Target, protein RnfH: MSAHLTVQVCYALPGEQTLIQLQLPPGVTLRQAIDASGVLTRHPEIDLTKHKTGVYGKLKPLDAVLADHDRVEIYRPLIVDPKLARQRRVEKSRQEGSVEGRKWLPKDSR

Starting binder, a 68-residue minibinder: SEEEAFQRALAEVAEEFGEEEAARIQAYFQSFLISLQQEPGDFSLAEFLRRLAEEDPGAAERFRRFLQ

Predicted complex (target, then binder):
């Protein structure tokens, strides 16, 4: 009566997608499915400490247990550097008026 | 392009509301693109926004304001 899970592992790039279907035992985690798929070998730029993962657009940790018919998705990292976004916000405030910046903020806007 | 507009809006969300909020929206977007490739259909930011609003109306509203 043991059922295999049918799961998918997907990694999408602009103009290219890798979609791999697997049959795995019950109790498998996202990490185990990703490893079994071979997607990390095909796309060595994937770094699971930097690329977030999830199922159908909902972020999930690597130790989450998969259900039958789950599609594991490996997301590209955020493009925006938070340090650069903060620097741009400081520049906008400086340009809008004479309001002094926060003293604890880095002076990297210069 | 619509993807470039999405990425610019996502940068504004990260700046204003934090990296975690931007990551959630990005995950929905990438999952939406994956679903489009599995079934024929046209990409549309309007359709993405409608789906995002069903899952998280606040996120959809905040993100929409950065689309021009």
């Amino acid at each position: 009566m043991s059922a295999h899970l049918t799961v998918q592992v997907c990694y999408a790039l602009p103009g290219e997608q890798t979609l791999i279907q697997l049959q795995l035992p019950p109790g498998v985690t996202l990490r185990q499915a990703i490893d079994a798929s071979g997607v990390l070998t095909r796309h060595p730029e994937i770094d699971l400490t930097k690329h977030k993962t999830g199922v159908y657009g909902k972020l999930k940790p690597l130790d989450a247990v998969l259900a039958d018919h789950d599609r594991v998705e490996i997301y590209r990292p955020l493009i925006v550097d938070p340090k650069l976004a903060r620097q741009r916000r400081v520049e906008k405030s400086r340009q809008e008026g004479s309001v002094e910046g926060r003293k604890w903020l880095p002076k990297d806007s210069r | 392009s619509e993807e470039e507009a999405f990425q610019r809006a996502l940068a504004e969300v990260a700046e204003e509301f934090g990296e975690e909020e931007a990551a959630r929206i990005q995950a929905y977007f990438q999952s939406f693109l994956i679903s489009l490739q599995q079934e024929p259909g046209d990409f549309s930011l309007a359709e993405f926004l409608r789906r995002l609003a069903e899952e998280d109306p606040g996120a959809a509203e905040r993100f929409r304001r950065f689309l021009q």

The binder's second helix lies across target strand residues C10, A12, R71 and E73 and the neighbouring loops around G57, L59 and Y75. Its first helix meets the target loop from R76 to V80. Every structure and binding outcome here is computed, and none is measured. Each step mutates the binder and is compared with the working design, the best one so far.

## Step 1

Is Q7I/A27V/Q30W harmful or helpful to the complex?

Result: Neither; it is predicted to be roughly neutral, so the working design stands. The pose shifts, but I7 still meets target I79, V27 covers target L59 and Y75, and W30 keeps glutamine's hydrogen bond to the target R76 backbone. The greasier side chains find no new partners.

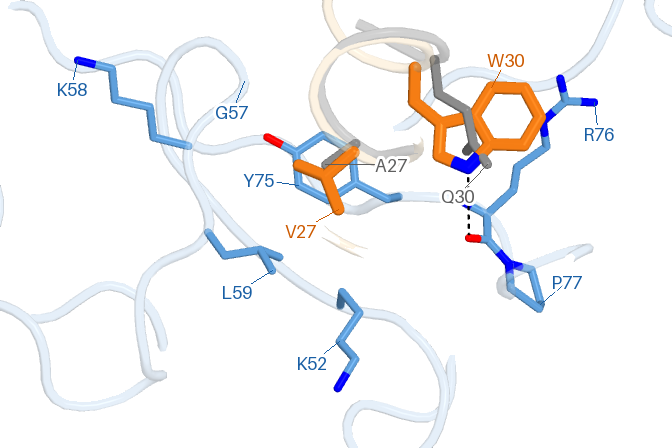
Q30W and A27V near target L59, Y75 and R76, with the old binder laid onto the new pose, old side chains gray, new ones orange and target residues blue. Only one of the repeated predictions is pictured each time, with dashes for its possible hydrogen bonds; the description keeps to bonds found in a majority of the models.

## Step 2

Suppose someone swaps in E4F/Y28R/E39L. Is that an upgrade?

Result: Yes, a predicted upgrade, and it becomes the working design. The contacts do not explain it. Positions 4 and 39 have no steady partner before or after, and R28 only grazes target G57 and K58, whereas tyrosine rested on G57.

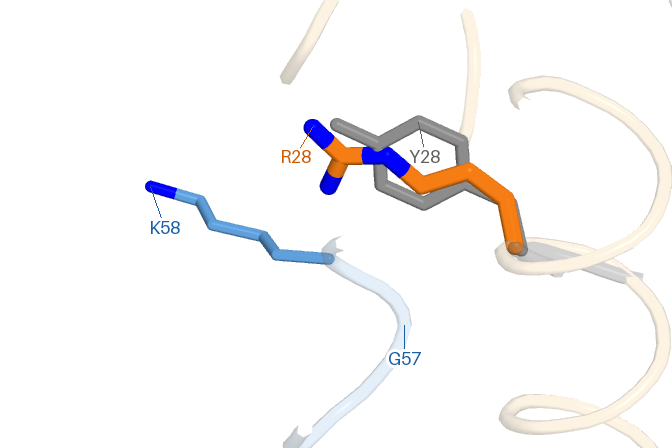
Y28R near target G57 and K58, with the old binder laid onto the new pose.

## Step 3

Would passing over F4M/R8F/A14H mean missing a better binder?

Result: Yes; it is predicted to bind better and is carried forward. R8 had no steady partner, but F8 lies against target V80, A85 and R88. H14 reaches target L78 and P82 where alanine met V80, while M4 just brushes V80. The rings plausibly help the first helix cover this largely nonpolar patch.

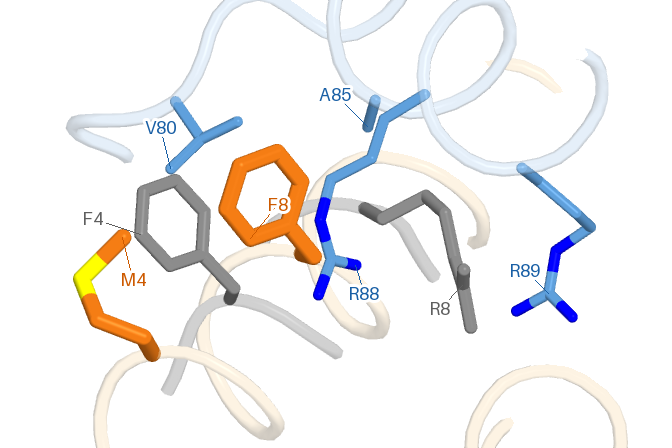
R8F and F4M near target V80, A85, R88 and R89.

## Step 4

Is it correct to say that F8A/Q38V/A46E outperforms the working design?

Result: No; it is predicted to underperform and is set aside. A8 retains target R88 but loses V80 and A85. V38 hardly reaches target Q17, and position 46 stays off the interface. Removing the ring is the likeliest cost.

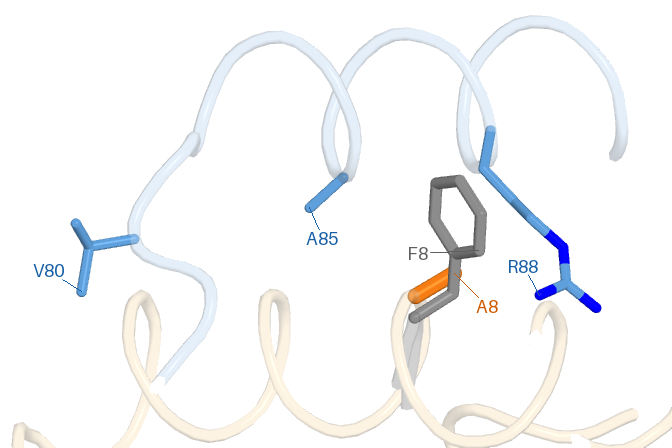
F8A near target V80, A85 and R88.

## Step 5

Does A23M/P40E strengthen the binder's hold?

Result: Yes, predicted binding is far stronger, and both mutations are kept. A23 touched only target K52, whereas the long, flexible methionine also reaches the hydrophobic L59, Y75 and L78. E40 gives up proline's contact with target L13 but gains a backbone hydrogen bond with P14 and a salt bridge with R76, as binder E3 loses its own bridge to that arginine. Either mutation, or both, could account for the gain.

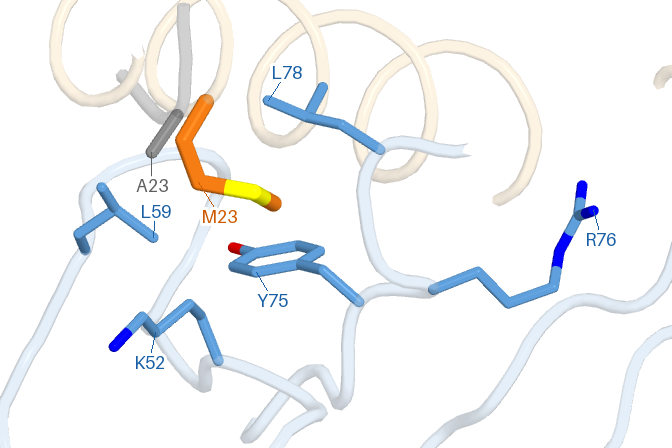
A23M among target K52, L59, Y75, R76 and L78.

## Step 6

Is A5R/Q37G/Q38V helpful or harmful?

Result: Helpful in the prediction, so this is the new working design. The contacts offer no clear reason. Position 5 has no steady partner, G37 skims target Q17 as glutamine did, and V38 keeps the backbone hydrogen bond to Q17. Glycine may let the loop settle more comfortably.

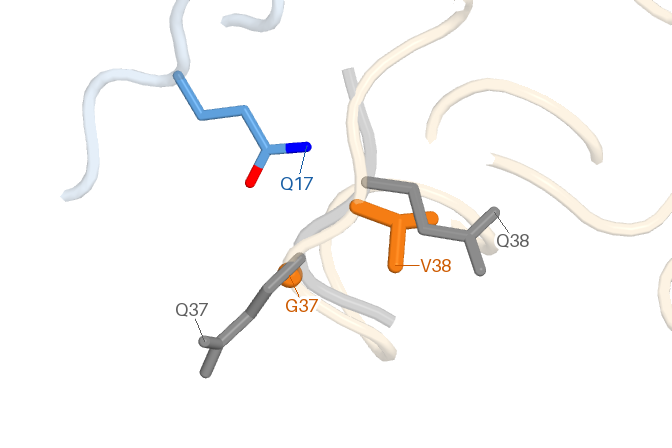
Q38V and Q37G beside target Q17.

## Step 7

Would swapping in H14A/R28F/E40P be an upgrade?

Result: No, a large predicted downgrade, and it is discarded. P40 still touches target P14 but cannot form the salt bridge with R76. A14 trades target L78 and V80 for P82, and F28 has only a glancing contact with target G57. Both the lost charge pair and the thinner packing may matter.

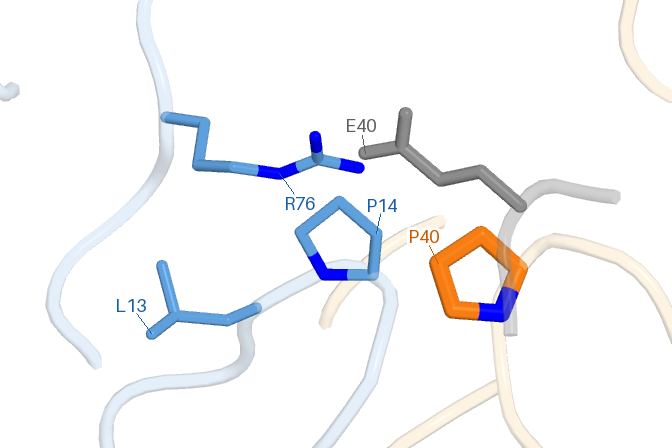
E40P near target L13, P14 and R76.

## Step 8

Would skipping Q30E/I34W/S35D mean missing a better binder?

Result: No; predicted binding declines sharply, so it is dropped. E30 keeps glutamine's contacts, and D35 turns a hydrogen bond with target R71 into a salt bridge. W34 leaves R71 and spreads onto target Y11, Q17 and L19. Meanwhile binder M23 loses target L59 and Y75, suggesting that the bulky ring may unseat the helix.

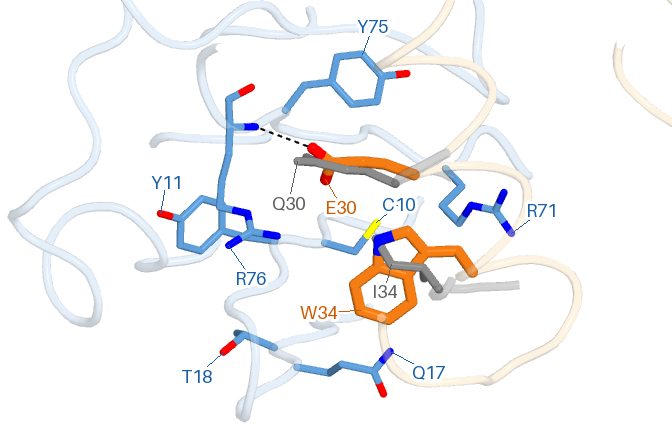
I34W and Q30E near target C10, Y11, Q17, R71, Y75 and R76.

## Step 9

Is it fair to say that R28Q/S35V/F66R beats the working design?

Result: No; it is predicted to fall behind and is not kept. Q28 adds a hydrogen bond to the target G57 backbone, and position 66 stays out of contact. V35 has no hydroxyl to replace serine's bond with target R71, and binder S31 loses its backbone bond to the same arginine. Weaker polar pairing there may be the cost.

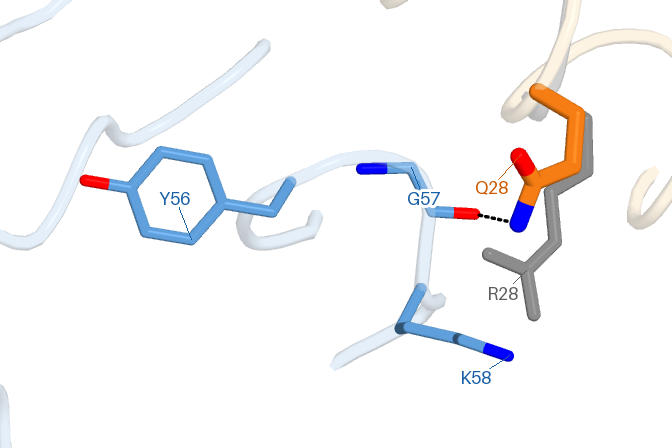
R28Q near target Y56, G57 and K58.

## Step 10

Does L10I/A27V/E40R tighten the hold on the target?

Result: No, modelled binding is much weaker, and the working design stays. The pose shifts, I10 loses target L78, and V27 adds target G57. R40 loses target P14 and R76, as might be expected when a positive charge replaces an arginine's acidic partner. A27V also appeared in the neutral first step, so it is a less obvious suspect.

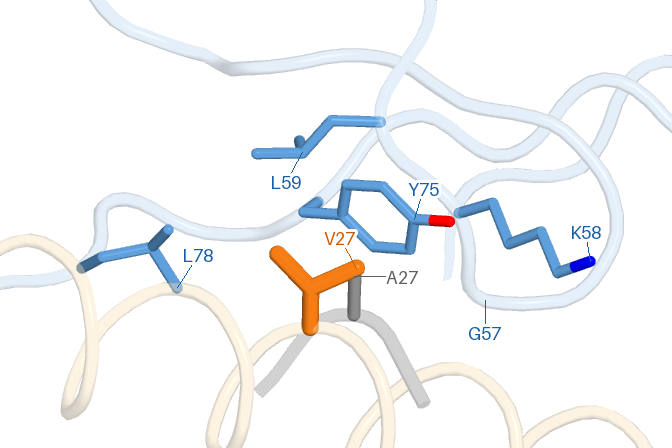
A27V near target G57, K58, L59, Y75 and L78.

## Step 11

Does Q26W/L33Y harm or help the complex?

Result: It is predicted to harm it and is left behind. Y33 keeps the backbone bond to target Q17. W26 retains glutamine's contacts with target R76 and L78 and extends to P77 and I79, but binder M23 loses L78. The tryptophan may gain its surface at a neighbour's expense.

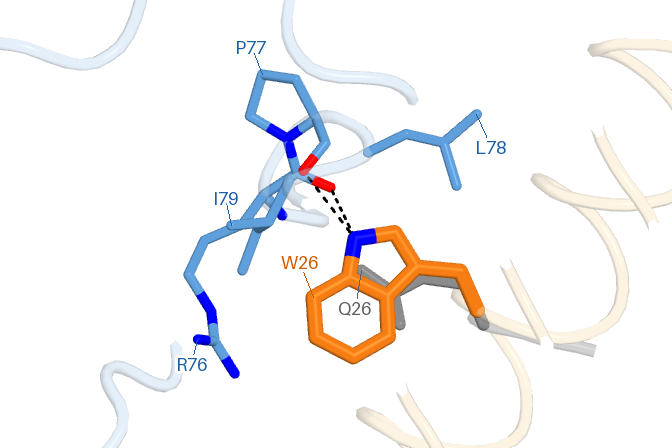
Q26W against target R76, P77, L78 and I79.

## Step 12

Suppose I34S/V38N/Q68W goes in. Is binding upgraded?

Result: No, the predicted downgrade is large, and none is kept. Small, polar S34 touches target R71 but uncovers C10 and A12, probably forfeiting useful hydrophobic burial. N38 loses the backbone bond to target Q17, and W68 merely grazes target R89 and K92. Binder M23 also comes off target L59 and Y75.

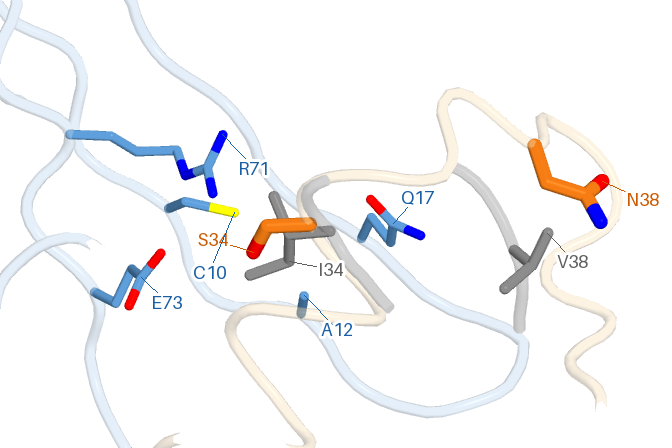
I34S and V38N near target C10, A12, Q17, R71 and E73.

## Step 13

Would leaving out S31H/L33M cost a better binder?

Result: No; it is predicted to bind far worse and is dropped. M33 preserves the backbone bond to target Q17. H31 still bonds to target R71 and E73 and now leans on Y56, but serine's bond to the G57 backbone and its backbone bond to R71 disappear. Binder M23 again loses target L59 and Y75. A ring may be too large for this polar niche.

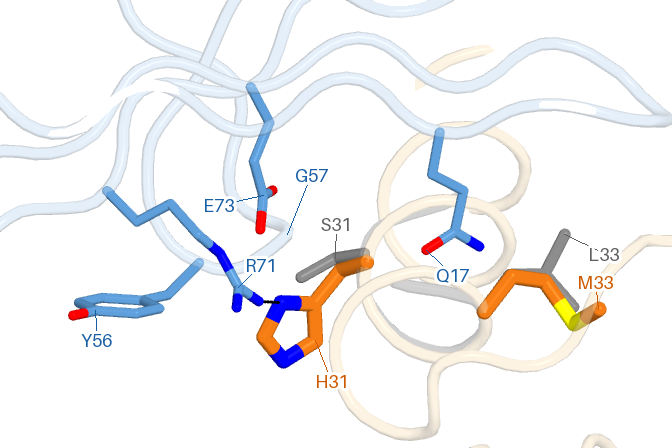
S31H and L33M near target Q17, Y56, G57, R71 and E73.

## Step 14

Is it correct that Q7E/Q30V/I34V outperforms the working design?

Result: No; it underperforms in the prediction and is set aside. E7 loses a faint contact with target I79. V30 stays on target Y75 but cannot hydrogen bond to the R76 backbone, and the shorter V34 no longer reaches target A12. These losses plausibly add up.

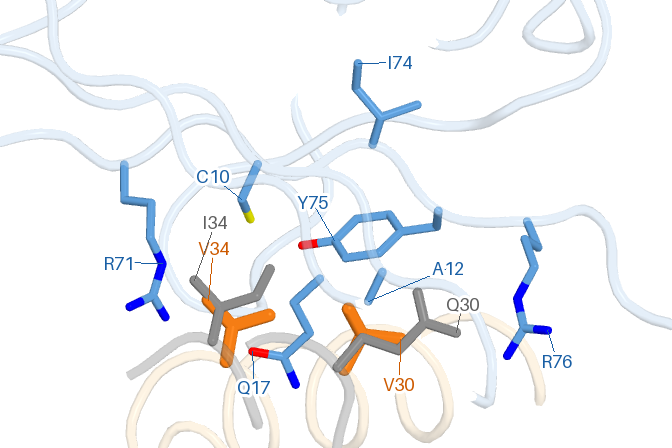
I34V and Q30V near target C10, A12, R71, Y75 and R76.

## Step 15

Does E12R/M23L/E40K strengthen the binder's grip?

Result: No, predicted binding weakens greatly, and the working design holds. Position 12 remains without a steady partner. Leucine, branched and shorter than methionine, keeps target K52 and L78 but misses L59 and Y75. Positively charged K40 loses target P14 and R76. Both features gained at these positions in step 5 are eroded, so their shares cannot be separated.

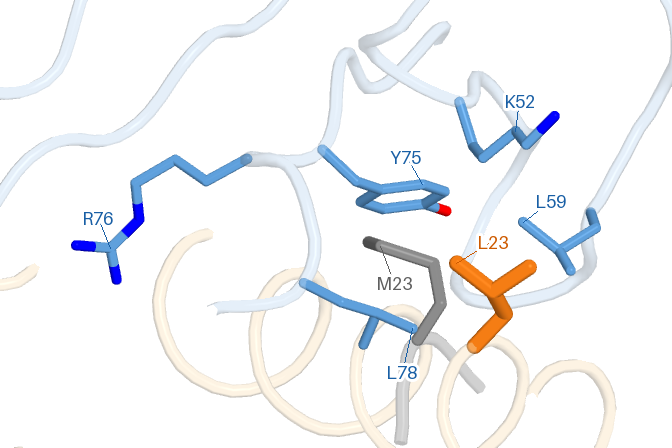
M23L among target K52, L59, Y75, R76 and L78.

## Step 16

Is E12D/S35E/E40Q harmful or helpful?

Result: Very harmful in the prediction, so it is discarded. The previously unpaired position 12 gains a salt bridge with target R89, and E35 forms one with target R71 in place of serine's hydrogen bond. Neutral Q40 reduces the bridge with target R76 to a hydrogen bond, and binder M23 loses target L59 and Y75. The new charge pairs apparently do not compensate.

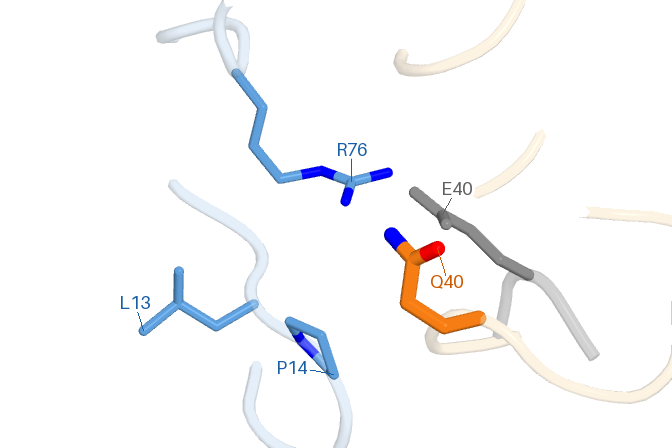
E40Q near target L13, P14 and R76.

## Step 17

Would A22L/F66Y/Q68D count as an upgrade?

Result: No, it is a steep predicted downgrade and is not adopted. Positions 66 and 68 have no steady target contact before or after. L22 meets target V80 where alanine sat on L78, and neighbouring binder M23 loses target L59, Y75 and L78. The larger side chain may pry this end of the helix away.

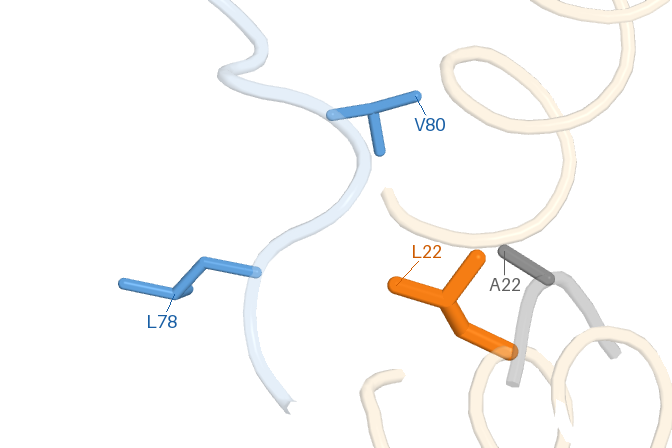
A22L near target L78 and V80.

## What the target wants

The best design comes from step 6. It carries E4M/A5R/R8F/A14H/A23M/Y28R/Q37G/Q38V/E39L/P40E, has a confidently modelled interface, and is predicted to bind far better than the start.

Final binder: SEEMRFQFALAEVHEEFGEEEAMRIQARFQSFLISLGVLEGDFSLAEFLRRLAEEDPGAAERFRRFLQ

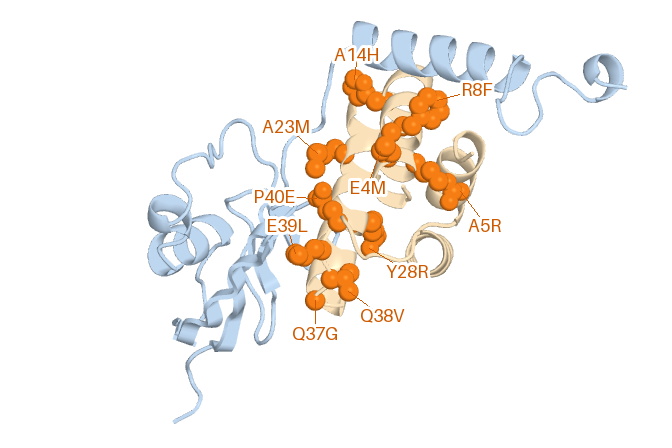
The whole final complex, with the target pale blue, the binder pale orange and side chains that differ from the start as orange spheres.

Because mutations came in groups, each position's role is an inference. The predictions favor a long, flexible hydrophobic side chain at binder position 23, reaching target L59, Y75 and L78, beside a small residue at 22. They also favor an acid at 40 facing target R76: every variant that replaces E40 does far worse.

Along the second helix, the models prefer glutamines at 26 and 30 for bonds to the target R76 backbone, small hydroxyl side chains at 31 and 35 by target R71, and a medium-sized hydrophobic residue at 34 over target C10 and A12. Binder L33 and V38 hold target Q17 through backbone bonds. On the first helix, the favored set is F8 against target R88, with L10 and H14 on target L78.

The predictions argue against bulky replacements at 22, 26, 31 and 34, shrinking 34, and positive charge at 40. Added contacts or salt bridges are no guarantee of better predicted binding, especially when binder M23 is pulled off its hydrophobic patch.